# Antibody substitutions against a ribosome-associated protein

The target is a ribosome-associated protein from Actinomycetes.

Target sequence: MRTVDLRPGEDSIRLGQLLKLVDAVPTGAQVKDVLVSGAVTVNGEPEERRGRQLRSGDVVSVEGHEDVRVR

Starting antibody Fv, numbered sequentially along each chain: VH: EVQLQQSGTVLARPGASVKMSCEASGYSFTYSIMHWLKKRPGQGLEWIGTILVSVDVTSYNQRFKGKAKLTAVTSTSTAYMELSSLTNEDSAVYYCTREVDDEDDEEEEYYWGQGTTLTVSS VL: DIQMTQTTSSLSASLGDRVTISCRASQDIFNDLTWYQQKPDGTVKLLIYYTDNLHSGVPSRFSGSGSGTDYSLTISNLEQEDVANYFCQQDERFRLTFGGGTKLEIK

Modelled complex:
Amino acid sequence: MRTVDLRPGEDSIRLGQLLKLVDAVPTGAQVKDVLVSGAVTVNGEPEERRGRQLRSGDVVSVEGHEDVRVR
Amino acid sequence: EVQLQQSGTVLARPGASVKMSCEASGYSFTYSIMHWLKKRPGQGLEWIGTILVSVDVTSYNQRFKGKAKLTAVTSTSTAYMELSSLTNEDSAVYYCTREVDDEDDEEEEYYWGQGTTLTVSS
Amino acid sequence: DIQMTQTTSSLSASLGDRVTISCRASQDIFNDLTWYQQKPDGTVKLLIYYTDNLHSGVPSRFSGSGSGTDYSLTISNLEQEDVANYFCQQDERFRLTFGGGTKLEIK
């Protein structure tokens, strides 16, 4: 499981930013298509909102990619 | 209203270092992605690097590795760029930009600072 | 890195005209193309993001199109306030590159 670390004093990162960061999409412009395709879950639940806030302990799964945990 | 206020004009000698600031106003600095750009007369914009505020990630253009160092301080909503070992080639206008996106309407928000002029002369 | 090219560096047109400004990428950028307007005083305004999405507050006479490596900004019914430099940007995983710009003047 890959991890992404919040900076000290920060409480979240947005899902679209995380997907772009971990190379789960070609570019930011493709985030919406990937999300609406049903390829993404957060903590086992489907998620389609690019602005979903991801907090420490959240796990993001993308089809064909290693799971990502925010810590 | 979100605005970026950059620090004032800098006059420097070759070999010195300078640290420029970019202070964000508005509701949330946390979701900012801060880009730094260089503009010289007669040349296009050159990307220096990017710092993500919420996570421990900073990216640099290879041309600026060792030249530029990007940091951010959330408590003051301020991003910084330090340029070291200044030469005449570092004389330019430097912009910071702030990228955010809206959770519900997926609209990107990009804000530009007014620019900081750096002049390096002997 | 991905290079962005605007082959037309300046463009002169009349009030009411329709103009098209082109931007070409050195490789596919998957529609991640942003258009900016820079006024003579240096201020920069986002016009269009993700190729064809009009940013809030931008007049509907501005539009974008394209895919792959070829992208365009179209300005219909030119107004005096449209005198500006127009440049494109791509964003590959937080690495930015910019077109050289196209200066628009009203004759």
């Amino acid at each position: 499981m890959r991890t992404v670390d919040l900076r000290p004093g920060e409480d979240s990162i947005r899902l679209g930013q995380l997907l772009k960061l971990v190379d789960a999409v070609p570019t930011g412009a493709q985030v919406k298509d990937v999300l609406v395709s049903g390829a993404v879950t957060v903590n086992g639940e489907p998620e389609e909102r690019r602005g979903r806030q991801l907090r420490s302990g959240d796990v993001v799964s993308v089809e064909g990619h290693e799971d990502v945990r925010v810590r | 209203e979100v605005q970026l206020q950059q620090s004032g004009t800098v006059l420097a000698r070759p070999g010195a270092s300078v640290k420029m600031s970019c202070e964000a106003s508005g509701y949330s600095f946390t979701y900012s992605i801060m880009h730094w750009l260089k503009k010289r007369p007669g040349q296009g914009l050159e990307w220096i690097g990017t710092i993500l505020v919420s996570v421990d990630v900073t990216s640099y253009n290879q041309r600026f590795k060792g030249k530029a160092k990007l940091t951010a301080v959330t408590s003051t909503s301020t991003a910084y760029m330090e340029l070291s070992s200044l030469t005449n080639e570092d004389s330019a206008v430097y912009y910071c930009t702030r990228e955010v996106d809206d959770e519900d309407d997926e609209e990107e928000e990009y804000y530009w600072g007014q620019g900081t002029t750096l002049t390096v002369s002997s | 890195d991905i290079q962005m090219t605007q082959t037309t560096s300046s463009l002169s047109a009349s009030l009411g005209d329709r103009v098209t400004i082109s931007c070409r990428a050195s490789q596919d950028i998957f529609n991640d193309l942003t258009w900016y307007q820079q006024k003579p005083d240096g201020t920069v305004k986002l016009l269009i993001y993700y190729t064809d999405n009009l940013h809030s507050g931008v007049p509907s006479r501005f539009s974008g199109s394209g895919s792959g490596t070829d992208y365009s900004l179209t300005i219909s019914n030119l107004e005096q306030e449209d005198v500006a430099n127009y440049f494109c940007q791509q964003d590959e995983r937080f690495r930015l590159t910019f077109g050289g710009g196209t200066k628009l003047e009203i004759k």

All structures and binding outcomes here are computed predictions, not measurements.

## Trial 1: heavy-chain V53Y

Would the V53Y variant bind the target less well than the running best, here the starting design?

Prediction: Yes, far less well. Heavy-chain Val53 in CDR-H2 hydrogen-bonds through its backbone to target Arg7. With tyrosine, no reliable pose emerges, perhaps because the ring is too bulky for this loop. The starting design stays.

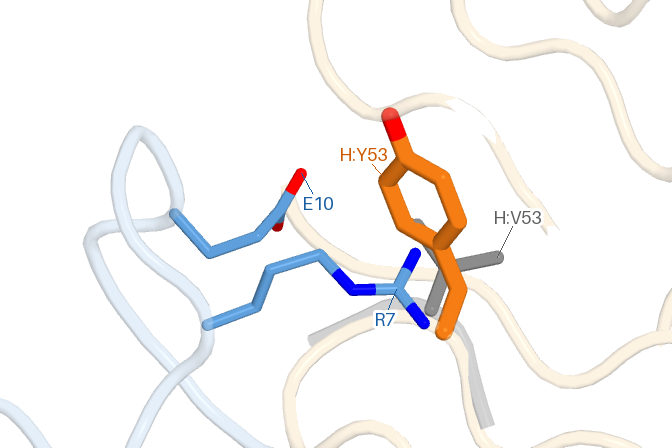
Heavy-chain V53Y near target Arg7 and Glu10, with the old side chain gray, the new one orange and target residues blue. These views use one predicted model apiece and draw its polar contacts as dashes; the text follows the consensus of the predictions, so the two can differ.

## Trial 2: heavy-chain S54N + V57I + D101E

Is S54N + V57I + D101E affinity-enhancing, affinity-reducing or neutral?

Prediction: Affinity-reducing. Heavy-chain Ser54 and Val57 make backbone hydrogen bonds to target Arg7 and touch target Ile13 and Leu21, respectively. Heavy-chain Asp101 in CDR-H3 forms a salt bridge with target Arg50. The variant's placement is uncertain, and no single substitution can be blamed. All are dropped.

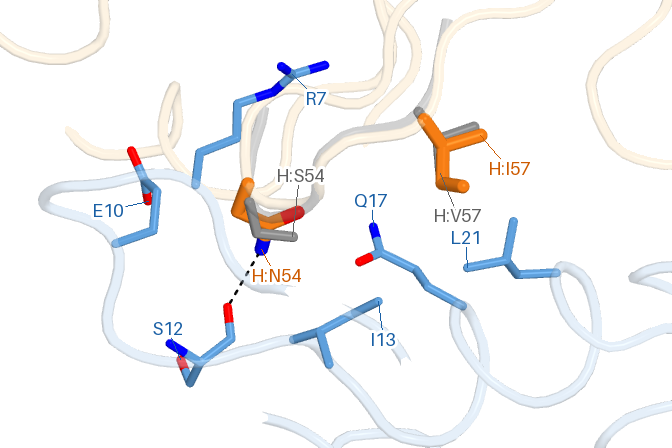
Heavy-chain S54N + V57I with target Arg7, Ile13 and Leu21.

## Trial 3: light-chain F30L

How does F30L affect the thermodynamic favourability of binding?

Prediction: It goes up. Like phenylalanine, light-chain Leu30 in CDR-L1 rests against target Thr27, but it adds a backbone hydrogen bond to target Gln30. Light-chain Tyr50 also gains a bond to target Gly28's backbone. The smaller side chain may let the light chain settle closer. F30L is carried forward.

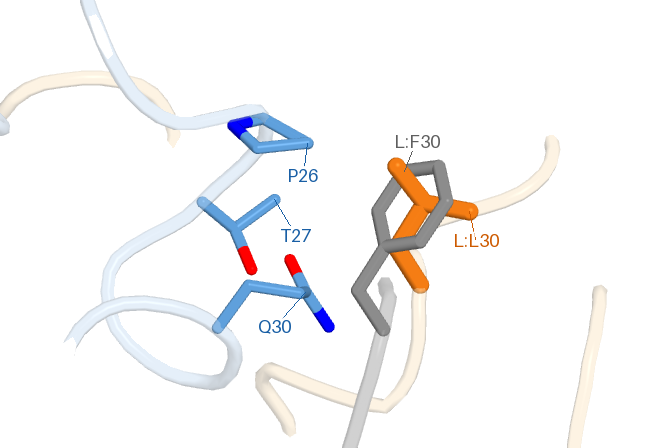
Light-chain F30L with target Pro26, Thr27 and Gln30.

## Trial 4: heavy-chain L52P + light-chain Y50Q + R93K

Might L52P + Y50Q + R93K be expected to bind more poorly?

Prediction: Yes, poorer binding is expected. Heavy-chain Pro52 keeps leucine's contacts, but light-chain Gln50 loses tyrosine's hold on target Gly28. Light-chain Lys93 still touches target Asp23 but lacks arginine's hydrogen bond to target Leu21's backbone. Either loss could matter, and the set is discarded.

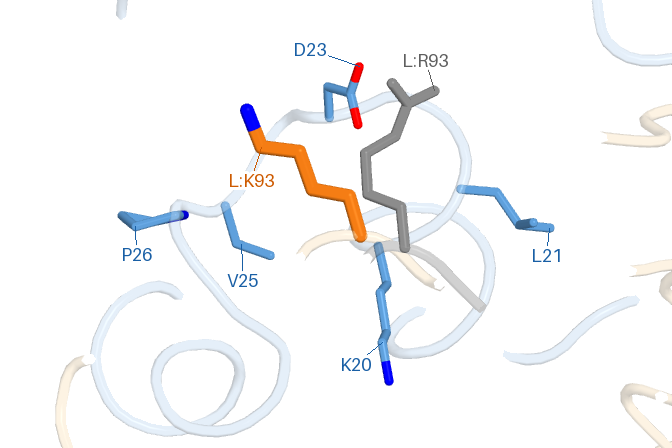
Light-chain R93K with target Lys20, Leu21 and Asp23.

## Trial 5: light-chain Y50L

Does the Y50L variant hold the target more tightly?

Prediction: Seemingly not; its grip loosens. Light-chain Tyr50 in CDR-L2 lies against target Gly28 and Ala29 and hydrogen-bonds to the glycine's backbone. Leucine retains only the alanine contact. This helix start probably suits tyrosine's flat ring and hydroxyl, and Tyr50 stays.

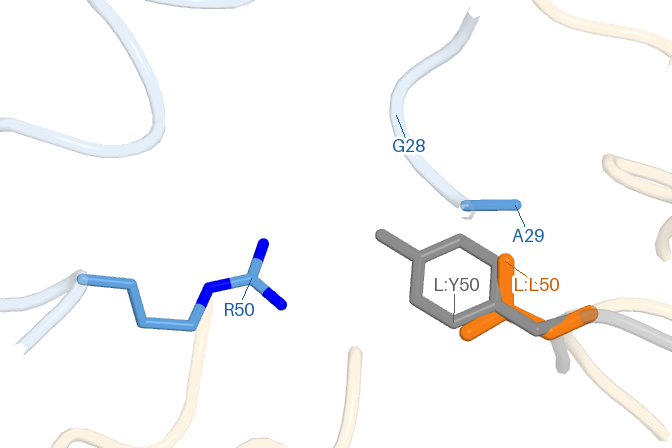
Light-chain Y50L with target Gly28, Ala29 and Arg50.

## Trial 6: heavy-chain D101E + D102P + Y110F

Will the target be bound less tightly after D101E + D102P + Y110F?

Prediction: No, more tightly. Heavy-chain Glu101 keeps aspartate's salt bridge to target Arg50, adds one to Lys20, and lies along target Arg14, Gly16 and Gln17. Heavy-chain Pro102 meets target Arg50, whereas aspartate only grazed target Arg14. Heavy-chain position 110 makes no lasting contact either way. This trial cannot divide the credit; all three are carried forward.

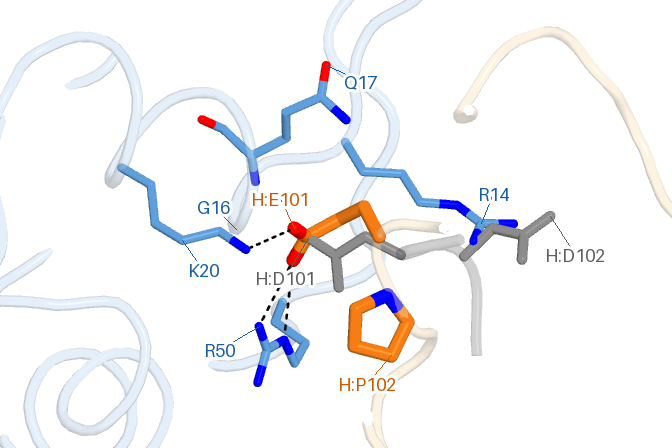
Heavy-chain D101E + D102P with target Arg14, Gln17, Lys20 and Arg50.

## Trial 7: heavy-chain V57I + light-chain D32E + R93G

Would V57I + D32E + R93G bind less well than the running best?

Prediction: Yes, much less well. Light-chain Glu32 gains a hydrogen bond to target Gly28, but heavy-chain Ile57 loses its backbone bond to target Arg7, and light-chain Gly93 forfeits the salt bridge to target Asp23. The losses may outweigh the gain. None is kept.

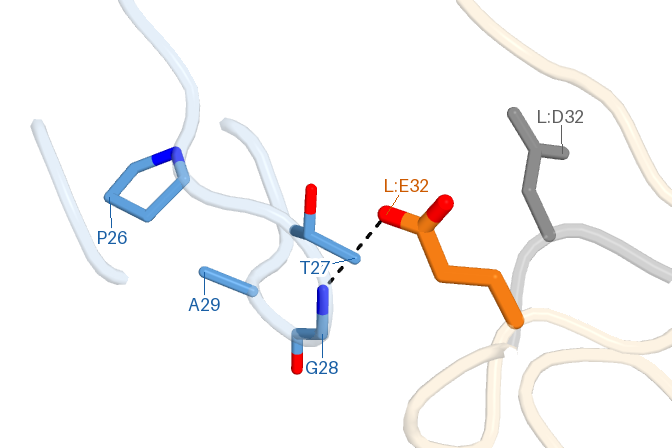
Light-chain D32E with target Thr27, Gly28 and Ala29.

## Trial 8: heavy-chain E101S

Is E101S best classed as affinity-enhancing, affinity-reducing or neutral?

Prediction: Strongly affinity-reducing. Heavy-chain Glu101 bridges target Lys20 and Arg50, while serine makes no persistent contact. It is presumably too short for this basic patch, and it lacks the complementary charge. Glu101 stays.

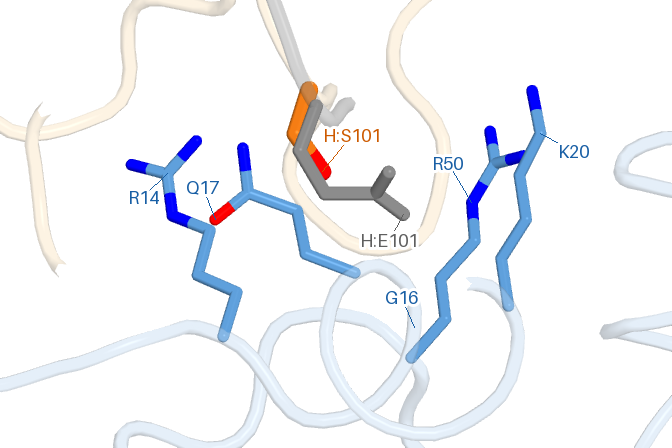
Heavy-chain E101S with target Arg14, Lys20 and Arg50.

## Trial 9: heavy-chain S54E + E99D + light-chain L30I

What does S54E + E99D + L30I do to the favourability of binding?

Prediction: It goes down sharply. Heavy-chain Glu54 leaves target Ile13 and brings negative charge near target Glu10. The shorter heavy-chain Asp99 loses a salt bridge to target Lys20, and light-chain Ile30 loses target Pro26 while gaining a backbone bond to Thr27. Any could contribute, and all are dropped.

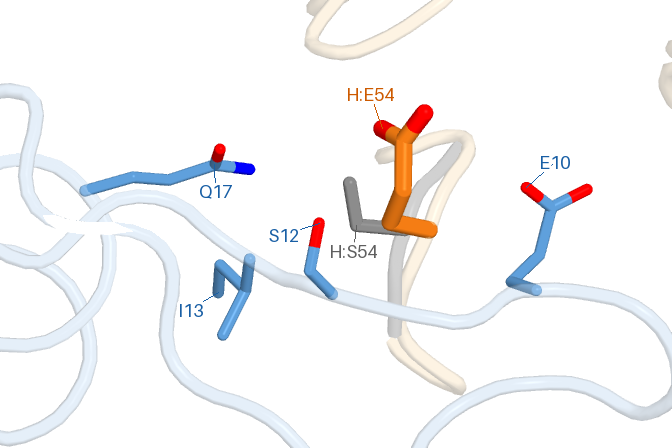
Heavy-chain S54E with target Glu10, Ser12 and Ile13.

## Trial 10: heavy-chain S54A

Might the S54A variant bind more poorly?

Prediction: Yes, poorer binding is expected. Heavy-chain Ala54 preserves serine's backbone pairing with target Arg7 and its contact with target Ile13, so its own contacts do not explain the result. Packing shifts elsewhere, hinting that the hydroxyl helps seat the loop. Ser54 stays.

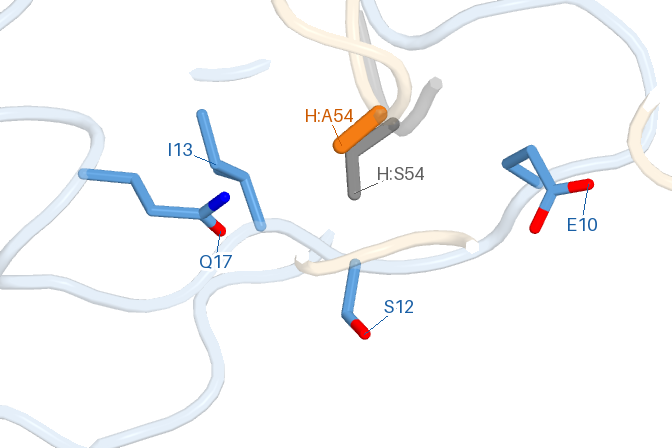
Heavy-chain S54A with target Ser12, Ile13 and Gln17.

## Trial 11: light-chain R93N

Does the R93N variant hold on more tightly?

Prediction: Seemingly yes. Light-chain Arg93 in CDR-L3 forms a salt bridge with target Asp23. Asparagine replaces it with a hydrogen bond and also bonds to the backbones of target Lys20 and Val25. Light-chain Leu30 and Asp32 gain hydrogen bonds too, though some heavy-chain contacts with target Arg7 disappear. A compact amide apparently suits this exposed backbone. R93N is carried forward.

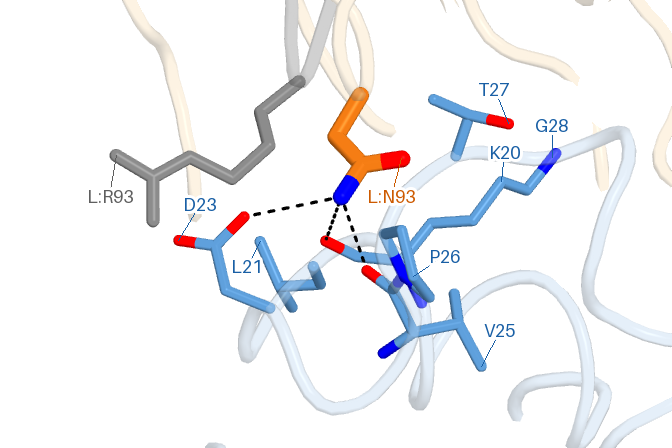
Light-chain R93N with target Lys20, Asp23 and Val25.

## Trial 12: heavy-chain T30S

Will the target be bound less tightly after T30S?

Prediction: No, about equally tightly. Heavy-chain Ser30 in CDR-H1 keeps threonine's hydrogen bond to target Glu10 but not its packing there, suggesting that the methyl group adds little. The running best retains Thr30.

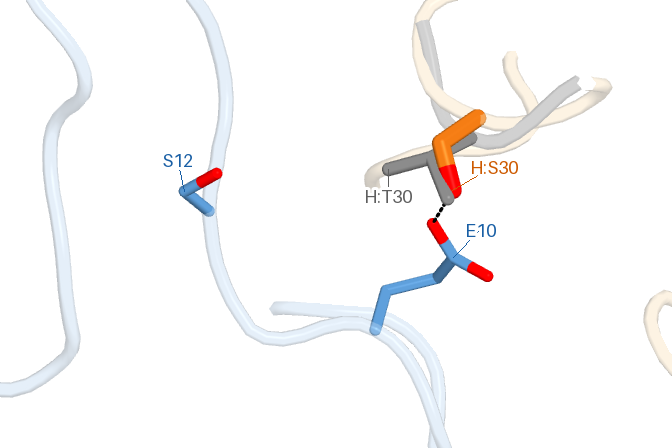
Heavy-chain T30S with target Glu10 and Ser12.

## Trial 13: heavy-chain P102D

Would the P102D variant bind less well than the running best?

Prediction: Yes, far less well. Heavy-chain Pro102 sits against target Arg50; with aspartate restored, the complex cannot be modelled with confidence. Proline's rigid ring may hold CDR-H3 in a shape that matters more than extra charge. Pro102 stays.

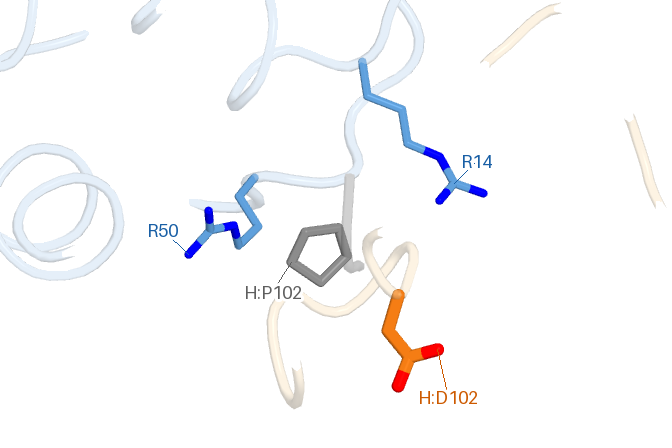
Heavy-chain P102D, laid onto the earlier design's pose, with target Arg14 and Arg50.

## Trial 14: heavy-chain Y31N

Does Y31N count as affinity-enhancing, affinity-reducing or neutral?

Prediction: Markedly affinity-reducing. Heavy-chain Tyr31 in CDR-H1 covers target Ser12, Ile13, Arg14 and Gln53, hydrogen-bonding to the serine and glutamine. Asparagine touches only target Arg14 and is probably too small to span this surface. Tyr31 stays.

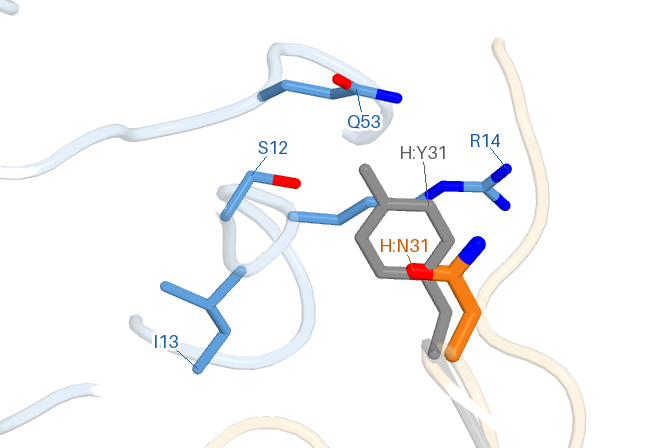
Heavy-chain Y31N with target Ser12, Ile13, Arg14 and Gln53.

## Trial 15: heavy-chain E101D

How is the favourability of binding affected by E101D?

Prediction: It falls steeply. Heavy-chain Asp101 pairs with target Arg14 but loses glutamate's salt bridges to target Lys20 and Arg50, along with its packing. The charge is unchanged, so reach appears to be what matters in this design. Glu101 stays.

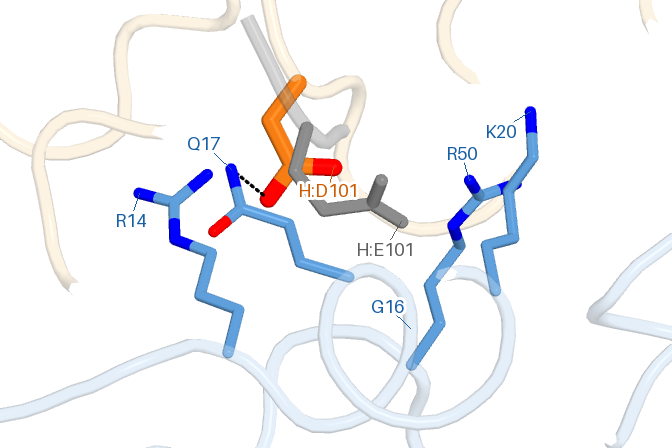
Heavy-chain E101D with target Arg14, Gly16, Lys20 and Arg50.

## Trial 16: light-chain F94V

Might the F94V variant be expected to bind more poorly?

Prediction: Yes, much more poorly. Light-chain Phe94 in CDR-L3 leans on target Lys20 and Leu21, whereas valine reaches only the lysine. Covering this helix's hydrophobic surface seems to take a larger side chain. Phe94 stays.

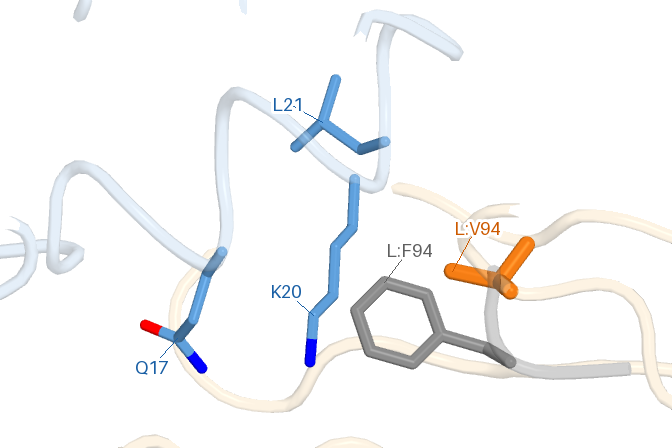
Light-chain F94V with target Gln17, Lys20 and Leu21.

## Trial 17: heavy-chain S54A + V100L + light-chain L30F

Does S54A + V100L + L30F grip the target more tightly?

Prediction: Seemingly not; its grip loosens greatly. Heavy-chain Ala54 lacks the hydrogen bond serine now makes to target Ser12's backbone. Heavy-chain Leu100 loses valine's faint contact with target Arg14, and light-chain Phe30 loses target Pro26 and Gln30. This agrees with earlier preferences for heavy-chain Ser54 and light-chain Leu30, but leaves V100L unresolved. None is kept.

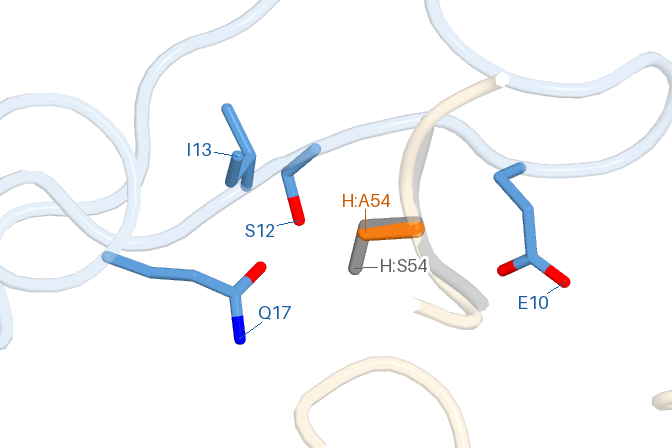
Heavy-chain S54A with target Glu10, Ser12 and Ile13.

## Trial 18: heavy-chain V53Y + V57Y + light-chain N93W

Will the target be bound less tightly after V53Y + V57Y + N93W?

Prediction: Yes, far less tightly. Both heavy-chain tyrosines keep the valines' contacts, but heavy-chain Asp56 loses its backbone pairing with target Asp5. Light-chain Trp93 adds packing yet gives up hydrogen bonds to target Lys20 and Asp23. V53Y fared badly alone, so the other substitutions cannot be judged separately. All are dropped.

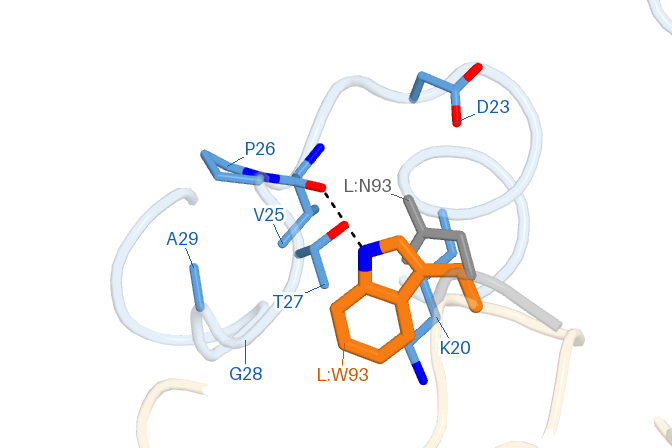
Light-chain N93W with target Lys20, Asp23, Val25 and Thr27.

## What this target wants from a binder

The overall best carries heavy-chain D101E + D102P + Y110F and light-chain F30L + R93N. It has a confidently modelled interface and is predicted to bind far better than the start.

Final sequence: VH: EVQLQQSGTVLARPGASVKMSCEASGYSFTYSIMHWLKKRPGQGLEWIGTILVSVDVTSYNQRFKGKAKLTAVTSTSTAYMELSSLTNEDSAVYYCTREVEPEDDEEEEFYWGQGTTLTVSS VL: DIQMTQTTSSLSASLGDRVTISCRASQDILNDLTWYQQKPDGTVKLLIYYTDNLHSGVPSRFSGSGSGTDYSLTISNLEQEDVANYFCQQDENFRLTFGGGTKLEIK

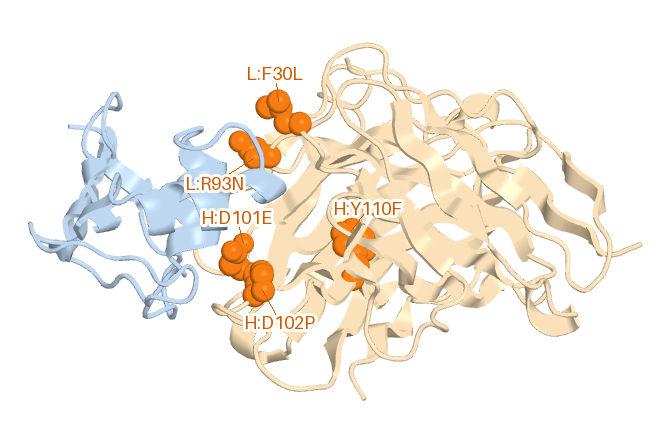
The final complex, with the target pale blue, the binder pale orange and side chains that differ from the start as orange spheres.

On the heavy chain, the predictions favor a long acidic Glu101 between target Lys20 and Arg50, with a rigid Pro102 beside it. They favor Tyr31's ring and hydroxyl across target Ser12, Arg14 and Gln53, and compact Val53 and Ser54 where CDR-H2 follows the target backbone around Arg7. Either threonine or serine serves at position 30, while Phe110 has no demonstrated role.

On the light chain, they favor Leu30 against target Pro26 and Thr27, Tyr50 over target Gly28 and Ala29, Asn93's small amide near target Asp23 and the surrounding backbone, and Phe94's large ring on target Leu21.

The predictions argue against shortening heavy-chain Glu101, replacing the contacting aromatics with smaller residues, adding bulk at heavy-chain position 53 or removing heavy-chain Ser54's hydroxyl. Opposite charge alone appears insufficient on this target: the modelled interface rewards side chains whose length and shape also fit.